Student: A loop tryptophan stands out at this site on UPF0225 protein D779_2394, from Pseudomonadota. The target sequence is: MPEPCPCGSGRPYPECCQPHIEGAARPRTAEELMRSRYTAYATHAIAYLSHSWHPDTRPSDLTPDRDLKWIGLKILSTEAGGPDDETGWVAFVARYKIGGRAHRLRERSRFVRHEGRWVYLDGEIEERHR

The starting antibody Fv is: VH: QVQLVQSGAEVKKPGASVKVSCKAFGYTFTWYLMHWVRQAPGQGLEWVGWIIFKSNTTRYAQKFQGRVTMTRDTSISTAYMELSRLRSDDTAVYYCARRYNKDDVYSWSWGQGTMVTVSS VL: DIQMTQSPSSVSASVGDRVTIACQASQYIFNSLNWYQQRPGKAPQLLIYKAANLQSGVPSRFSGSGSGTDFTLTINSLQPEDFATYYCQQDFSPRLTFGGGTKLEIK

Predicted structure:
């Protein structure tokens, strides 16, 4: 029985994020890209993270912390980011553990086309009071 | 390597606008992301926004949304930041800053800063 | 935004002392953290990049450590020129954020 995809879509990994991470298929939407990038974090697929990042906003170092474990993703909403769009937004909550303590990351991420492919541009951390 | 030279100090009244320039010199200018950062007297560093030269894509800090516009002129390798509806708490030194991250070289280039004084 | 919490806000120390400055990110940022030194009236100058790498020309008495969310700048055997303000800055998100700064003063 194939393992479920780490992105929490409910689909098996080989039918969800694996083709994107392995380069067999490009994500068609911003949400597909977001899910594949989350899965890349969870599986330490650093080359995919770098490739799916806008080159001007990409961090200088993505060395994984072996003590950090990603434990869940929930997509909250999307705005645009369809197959024919040039820009898309995905709001999500990602959960991770460090030293057995759980943490949450809530972000609204912006995705754009770069040389025809969806890439992550930047994001805003949400849910701070005014 | 890359030298960023900013326009000179400005004194403005509340309600006015200011436009600061940042020109790159030295090596062949390549397309990249330019940041603007400010520092009020005696205070820490505060990010204002960025612009990507190639796409003219911008992002501004929420605090400045609606009051700041960042532009560039690629033919003269110059970035601009315009801040409108100035208030006394906009008094600060404004810096342009560029990250260089290519091959095995990582660095940040900062302009010398532009003092903007808003006096009532 | 990624909040950067820097401590202490000031340190009083003597030439020859060892000083440590802490910086904590509100989320995981890998090793994408820089340390800057700023002298009065000058632009910030990069000291440490990618958490632990010394910028060219920076004396070896400066060192950085940490990853993920917790980072430290250490200055061994302080010199008179080290009395300045130090900032951490995350470089994981292009929406740059800085620590509040640590002013290092002569005792």
């Amino acid at each position: 029985m194939p393992e479920p995809c780490p992105c929490g879509s409910g689909r098996p990994y080989p039918e969800c994020c694996q083709p994107h991470i392995e380069g067999a298929a490009r994500p068609r939407t911003a949400e597909e890209l977001m899910r594949s990038r989350y899965t890349a974090y969870a599986t330490h697929a650093i080359a995919y993270l770098s490739h799916s990042w806008h080159p001007d906003t990409r961090p200088s170092d993505l060395t994984p912390d072996r003590d950090l474990k990603w434990i869940g993703l929930k997509i909250l909403s999307t705005e645009a980011g369809g197959p024919d769009d040039e820009t898309g937004w995905v709001a999500f909550v990602a959960r991770y553990k460090i030293g057995g303590r759980a943490h949450r990351l809530r972000e609204r991420s912006r995705f754009v086309r770069h040389e025809g492919r969806w890439v992550y541009l930047d994001g805003e951390i949400e849910e701070r009071h005014r | 390597q890359v030298q960023l030279v900013q326009s000179g100090a400005e004194v403005k009244k509340p309600g006015a606008s200011v436009k600061v320039s940042c020109k790159a010199f030295g090596y062949t200018f390549t397309w990249y992301l330019m940041h603007w950062v400010r520092q009020a007297p005696g205070q820490g560093l505060e990010w204002v926004g960025w612009i990507i030269f190639k796409s003219n894509t911008t992002r501004y800090a929420q605090k400045f949304q609606g009051r700041v516009t960042m532009t560039r002129d690629t033919s003269i390798s110059t970035a601009y930041m315009e801040l409108s509806r100035l208030r006394s708490d906009d008094t600060a030194v404004y810096y342009c800053a560029r990250r260089y991250n290519k091959d095995d070289v990582y660095s940040w280039s900062w302009g010398q800063g532009t003092m903007v004084t808003v006096s009532s | 935004d990624i909040q950067m919490t820097q401590s202490p806000s000031s340190v009083s120390a003597s030439v020859g002392d060892r000083v440590t400055i802490a910086c904590q990110a509100s989320q995981y940022i890998f090793n994408s953290l820089n340390w800057y030194q700023q002298r009065p009236g000058k632009a910030p100058q990069l000291l440490i990049y990618k958490a632990a790498n010394l910028q060219s020309g920076v004396p070896s008495r400066f060192s950085g450590s940490g990853s993920g969310t917790d980072f430290t700048l250490t200055i061994n055997s302080l010199q008179p020129e080290d009395f300045a303000t130090y900032y951490c800055q995350q470089d994981f998100s292009p929406r740059l954020t800085f620590g509040g700064g640590t002013k290092l003063e002569i005792k």

How do they meet?

Tutor: All the structures and binding effects here are computed, not measured. With each chain numbered sequentially, that tryptophan is target W53, and light-chain F92 rests against it. The target loop continuing through D65 meets both antibody chains, while heavy-chain W50 and R59 engage a strand around target D122.

Student: What do light-chain Q27→Y and S32→Y do? Q27 grazes target Y96, L105 and I125, and S32 hydrogen-bonds to the backbone of target D61.

Tutor: The design comes out far behind the start in the prediction, with no reliable placement on the target. Tyrosine may crowd the loop at D61, though either edit could be responsible.

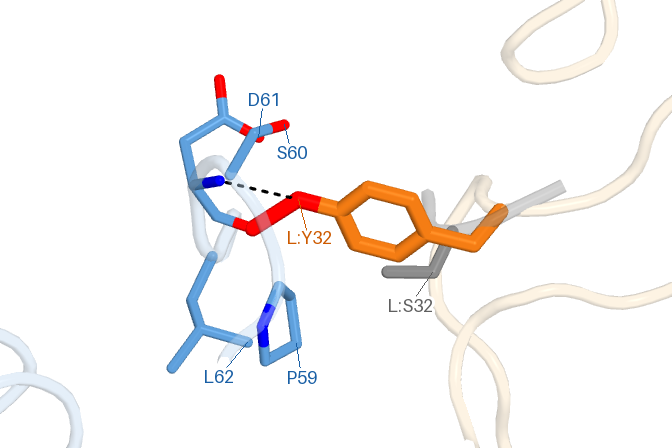
Light-chain S32→Y near target P59 to L62, with the old side chain gray, the new one orange and target residues blue. In every panel, a dashed line is a polar contact in that particular model; the discussion ignores those that don't recur across predictions.

Student: And heavy-chain W31→D with light-chain N31→S? The tryptophan brushes target D56, and the asparagine hydrogen-bonds to target D61.

Tutor: This scores far above the start and becomes the working design. Heavy-chain D31 still only brushes D56, light-chain S31 bonds to D61 through its own backbone, and light-chain Y28 gains contacts with target D65 and I98. The light-chain loop may settle better, but neither edit can be credited alone.

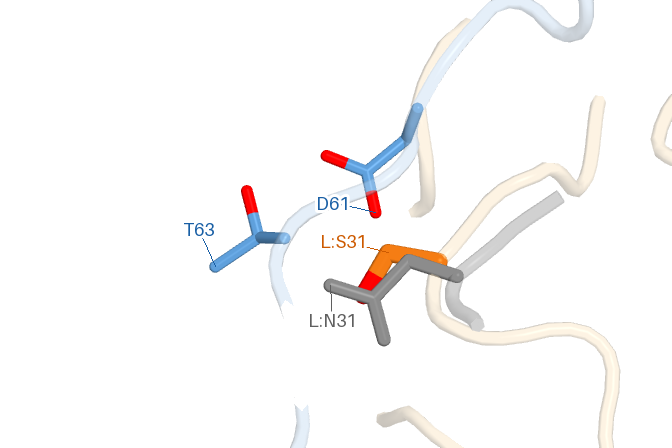
Light-chain N31→S beside target D61 and T63.

Student: Heavy-chain L33 lies against target D56, and heavy-chain R99 hydrogen-bonds to the backbone of target D56 and R58. What about L33→A with R99→F?

Tutor: The predicted effect is strongly negative, and no dependable complex emerges. Losing packing and hydrogen bonds together may unseat the target loop.

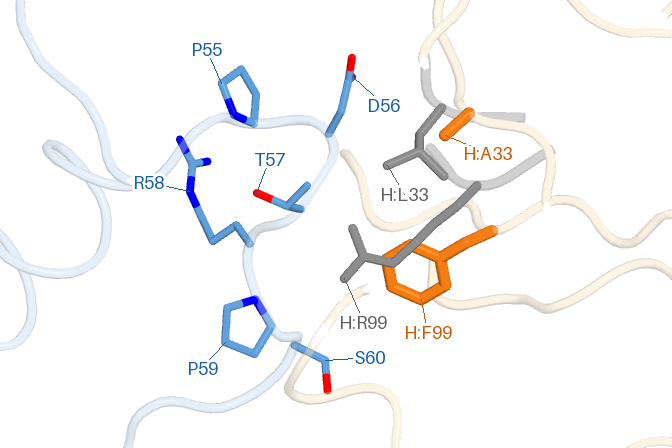
Heavy-chain R99→F and L33→A along target P55 to S60.

Student: Suppose those residues turn to neutral polar ones, with heavy-chain L33→S and R99→Q?

Tutor: That also scores far below the working design, with its placement uncertain. Serine probably cannot fill leucine's space, and glutamine lacks arginine's reach and charge.

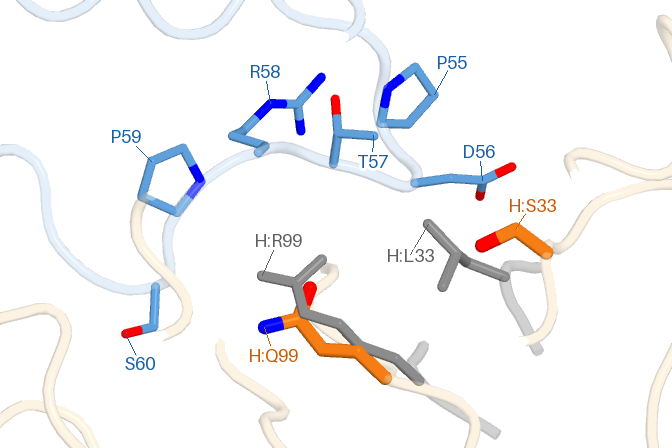
Heavy-chain R99→Q and L33→S along target P55 to S60.

Student: How about heavy-chain W50→I and light-chain Q27→W? W50 covers target L121 and D122, while Q27 skims target I125.

Tutor: They are expected to reduce affinity greatly, and the binding geometry is unresolved. Removing a broad ring from the strand could explain it, as could adding one at the edge.

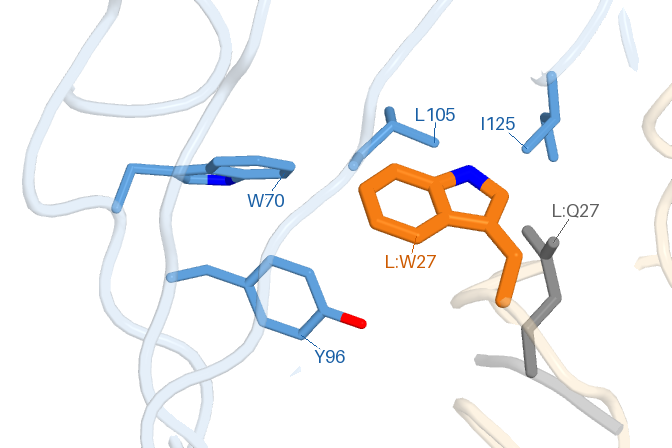
Light-chain Q27→W near target W70, Y96, L105 and I125.

Student: What of heavy-chain D31→Q and R99→Y? D31 hardly meets target D56, and R99 holds the backbone of target D56 and R58.

Tutor: The pair falls far behind in the prediction. Y99 keeps the bond to R58 but not to D56, while light-chain D91 gains one to target S60. These modest shifts do not explain so large a drop.

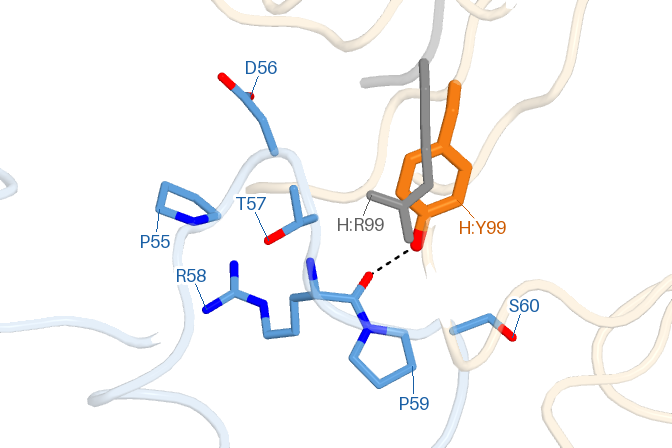
Heavy-chain R99→Y beside target P55 to S60.

Student: Heavy-chain T58 bonds through its backbone to target R110, and light-chain K50 rests on target S60. What follows from T58→D and K50→L?

Tutor: The predicted effect is negative. Both contacts survive, but light-chain S31 and S32 lose their bonds to target D61. Both edits make the binder more negative, which may suit this acidic site poorly.

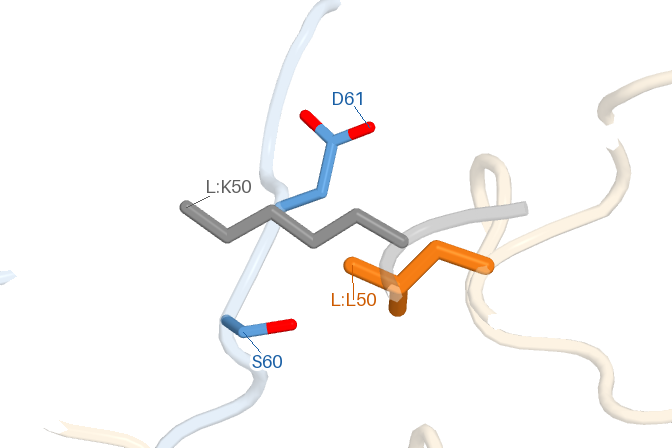
Light-chain K50→L beside target S60 and D61.

Student: And light-chain R95→T alone? The arginine only grazes target G123.

Tutor: It scores below the working design. T95 makes no lasting contact, although heavy-chain R59 gains a bond to the G123 backbone. Arginine may help by attracting nearby target E124, even without touching it steadily.

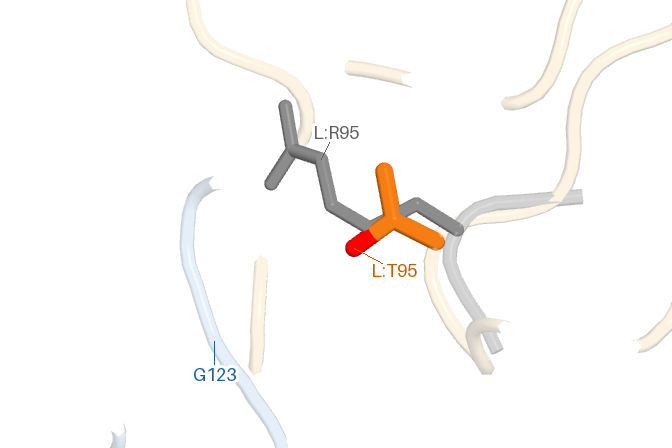
Light-chain R95→T near target G123.

Student: What about heavy-chain R99→I with light-chain D91→W? R99 has its backbone bonds, and D91 just reaches target P59 and S60.

Tutor: The prediction is about level, so the working design stays. I99 loses steady contact and light-chain S31 lets go of target D61, but W91 lies against P59 and S60, and light-chain Y28 gains target Y96. New packing may offset the lost bonds.

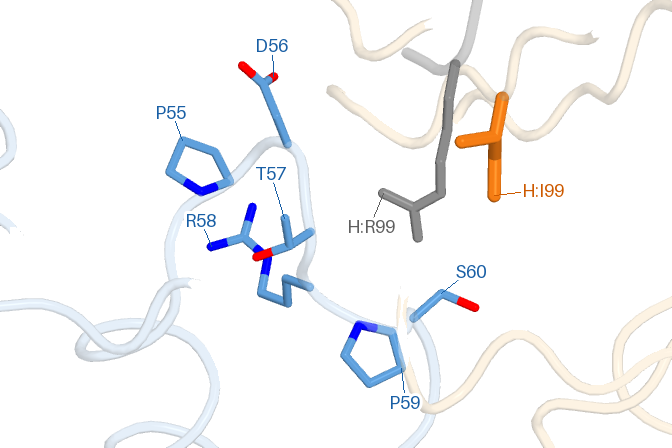
Heavy-chain R99→I along target P55 to S60.

Student: What does heavy-chain L33→H do by itself, where leucine presses on target D56?

Tutor: It is expected to reduce affinity sharply. Histidine scarcely meets D56, heavy-chain W50 shifts from target L121 and D122 to T57, and heavy-chain T58 loses its bond to target R110. Leucine's nonpolar shape seems to help position its neighbours, which may also bear on the earlier alanine and serine designs.

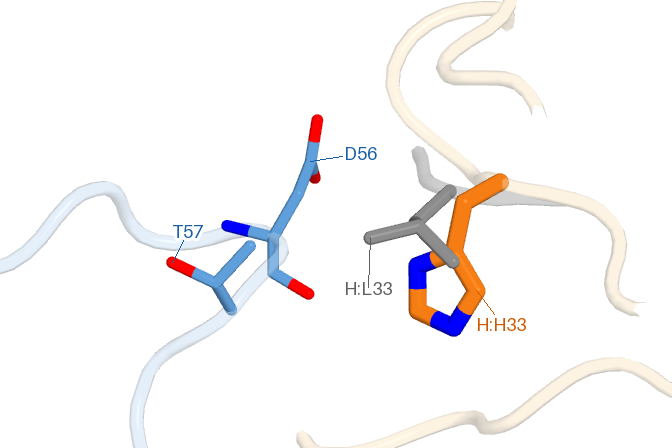
Heavy-chain L33→H beside target D56 and T57.

Student: And light-chain S31→K with K50→R? S31 bonds to target D61, and K50 touches target S60.

Tutor: This comes out ahead in the prediction, and both edits enter the working design. R50 stays on S60, while K31 has no stable contact and light-chain S32 loses its D61 bond. Heavy-chain N101 now meets S60, and light-chain Y28 engages target Y96. Those gains, or extra positive charge near D61, may outweigh the losses.

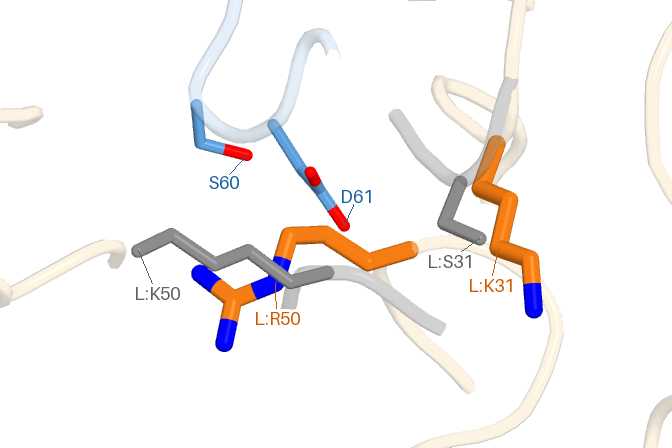
Light-chain K50→R and S31→K near target S60 and D61.

Student: Heavy-chain N101 bonds to the backbone of target R58 and touches S60, and light-chain F30 nestles among target Y41, L62, T63 and P64. What about N101→D with F30→S?

Tutor: Predicted affinity is about unchanged, and neither is kept. D101 only brushes S60, but S30 hydrogen-bonds to target D61 and the T63 backbone, and light-chain Y28 finds new backbone partners. Polar contacts apparently can compensate for the lost ring.

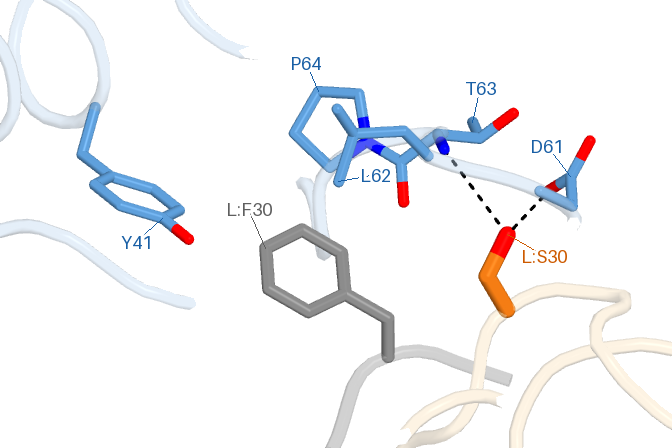
Light-chain F30→S among target Y41 and D61 to P64.

Student: How does heavy-chain R99→Y fare alone, given arginine's bonds to target D56 and R58?

Tutor: It scores about level and is not carried forward. Y99 keeps the R58 backbone bond, and heavy-chain K102 forms a salt bridge with D56, perhaps compensating. This casts suspicion on heavy-chain D31→Q in the earlier pair, although the light chain has also changed since.

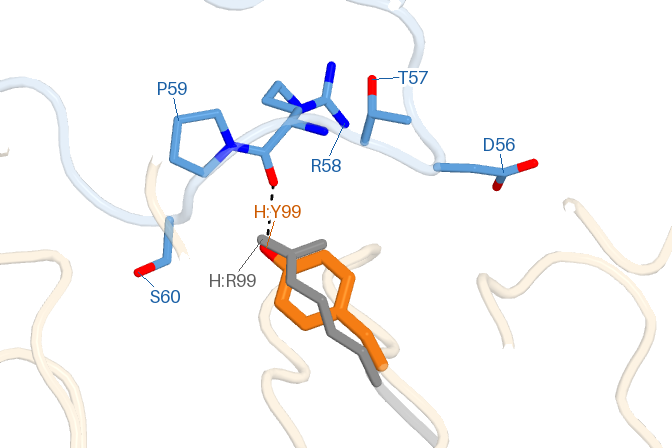
Heavy-chain R99→Y beside target D56 to S60.

Student: What of heavy-chain L33→Y with R99→Q? L33 now only skims target D56, while R99 retains its backbone bonds.

Tutor: The design lands far behind in the prediction, without a trustworthy arrangement. Since other replacements of R99 can be tolerated, losing leucine is the likelier cause.

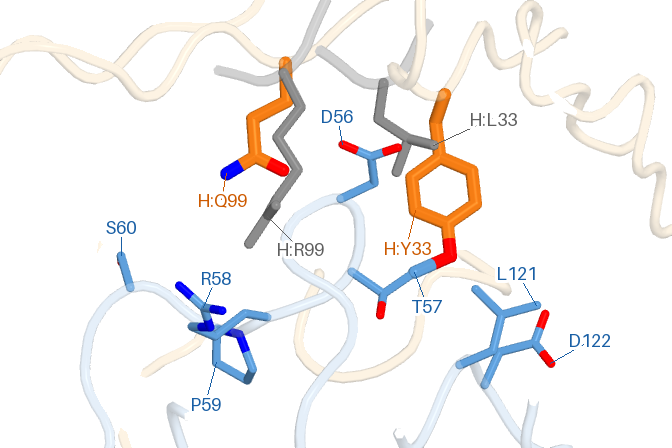
Heavy-chain R99→Q and L33→Y near target D56 to S60, L121 and D122.

Student: And heavy-chain R59→Y with Y106→H? R59 forms a salt bridge with target D122, close to the like charge of target R110, and Y106 rests on target S60.

Tutor: The predicted effect is large and negative, leaving no credible complex to inspect. The salt bridge may be worth more than relief from repulsion, but the histidine could also contribute.

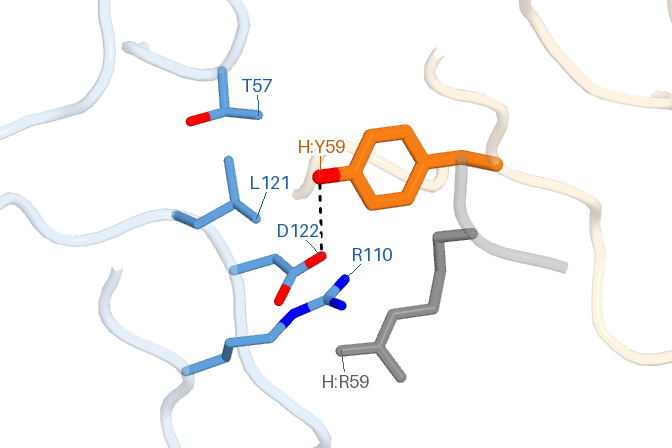
Heavy-chain R59→Y near target T57, R110, L121 and D122.

Student: What about light-chain S32→V? The serine now makes only glancing contact with target P59 and D61.

Tutor: It is expected to enhance affinity and joins the working design. Valine sits against D61, though light-chain P94 loses contact with target D122. With serine's hydrogen bond already gone, a small branched side chain probably fills the space better.

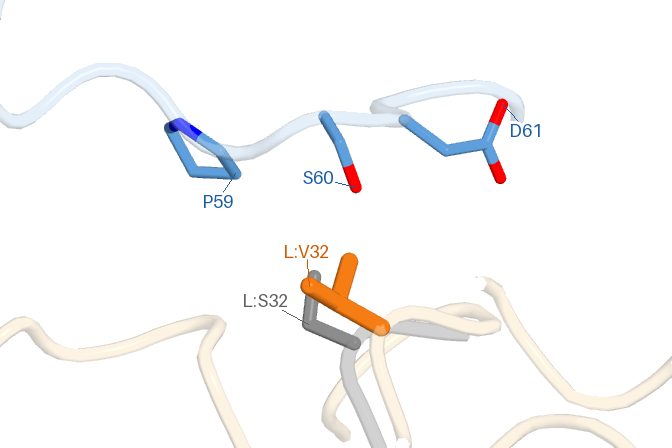
Light-chain S32→V beside target P59, S60 and D61.

Student: Which design is best overall?

Tutor: That one, which scores far above the start and has a confidently predicted interface. It carries heavy-chain W31→D and light-chain N31→K (by way of serine), S32→V and K50→R: VH: QVQLVQSGAEVKKPGASVKVSCKAFGYTFTDYLMHWVRQAPGQGLEWVGWIIFKSNTTRYAQKFQGRVTMTRDTSISTAYMELSRLRSDDTAVYYCARRYNKDDVYSWSWGQGTMVTVSS VL: DIQMTQSPSSVSASVGDRVTIACQASQYIFKVLNWYQQRPGKAPQLLIYRAANLQSGVPSRFSGSGSGTDFTLTINSLQPEDFATYYCQQDFSPRLTFGGGTKLEIK

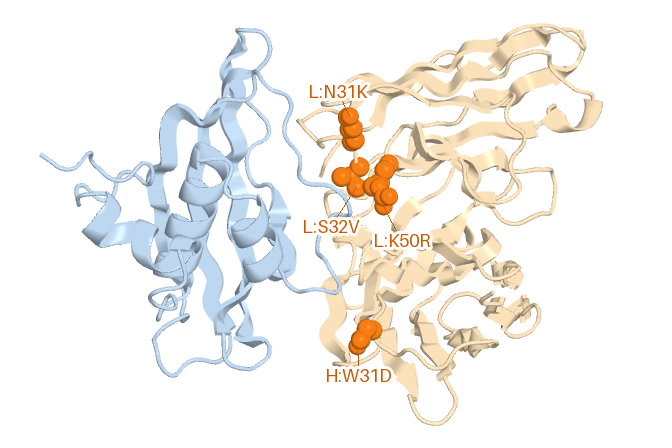
The whole final complex, with the target pale blue, the binder pale orange and side chains that differ from the start as orange spheres.

Student: So what does this target want from a binder?

Tutor: The predictions favor positive charge facing its acidic patches: heavy-chain R59 and light-chain R95 by target D122 and E124, and light-chain K31 and R50 near target S60 and D61, though only R95 is tested alone. They favor aliphatic side chains at heavy-chain L33 and light-chain V32. Aromatic packing comes from heavy-chain W50 and light-chain Y28, F30 and F92, while heavy-chain R99 and N101 hydrogen-bond to the target loop's backbone. F30, R99 and N101 appear replaceable when other contacts compensate.

The clearest edits to avoid are heavy-chain L33→H and light-chain R95→T. Paired edits also argue, less directly, against other replacements of heavy-chain L33, losing heavy-chain D31, W50, R59 or Y106, and placing large rings at light-chain positions 27 and 32.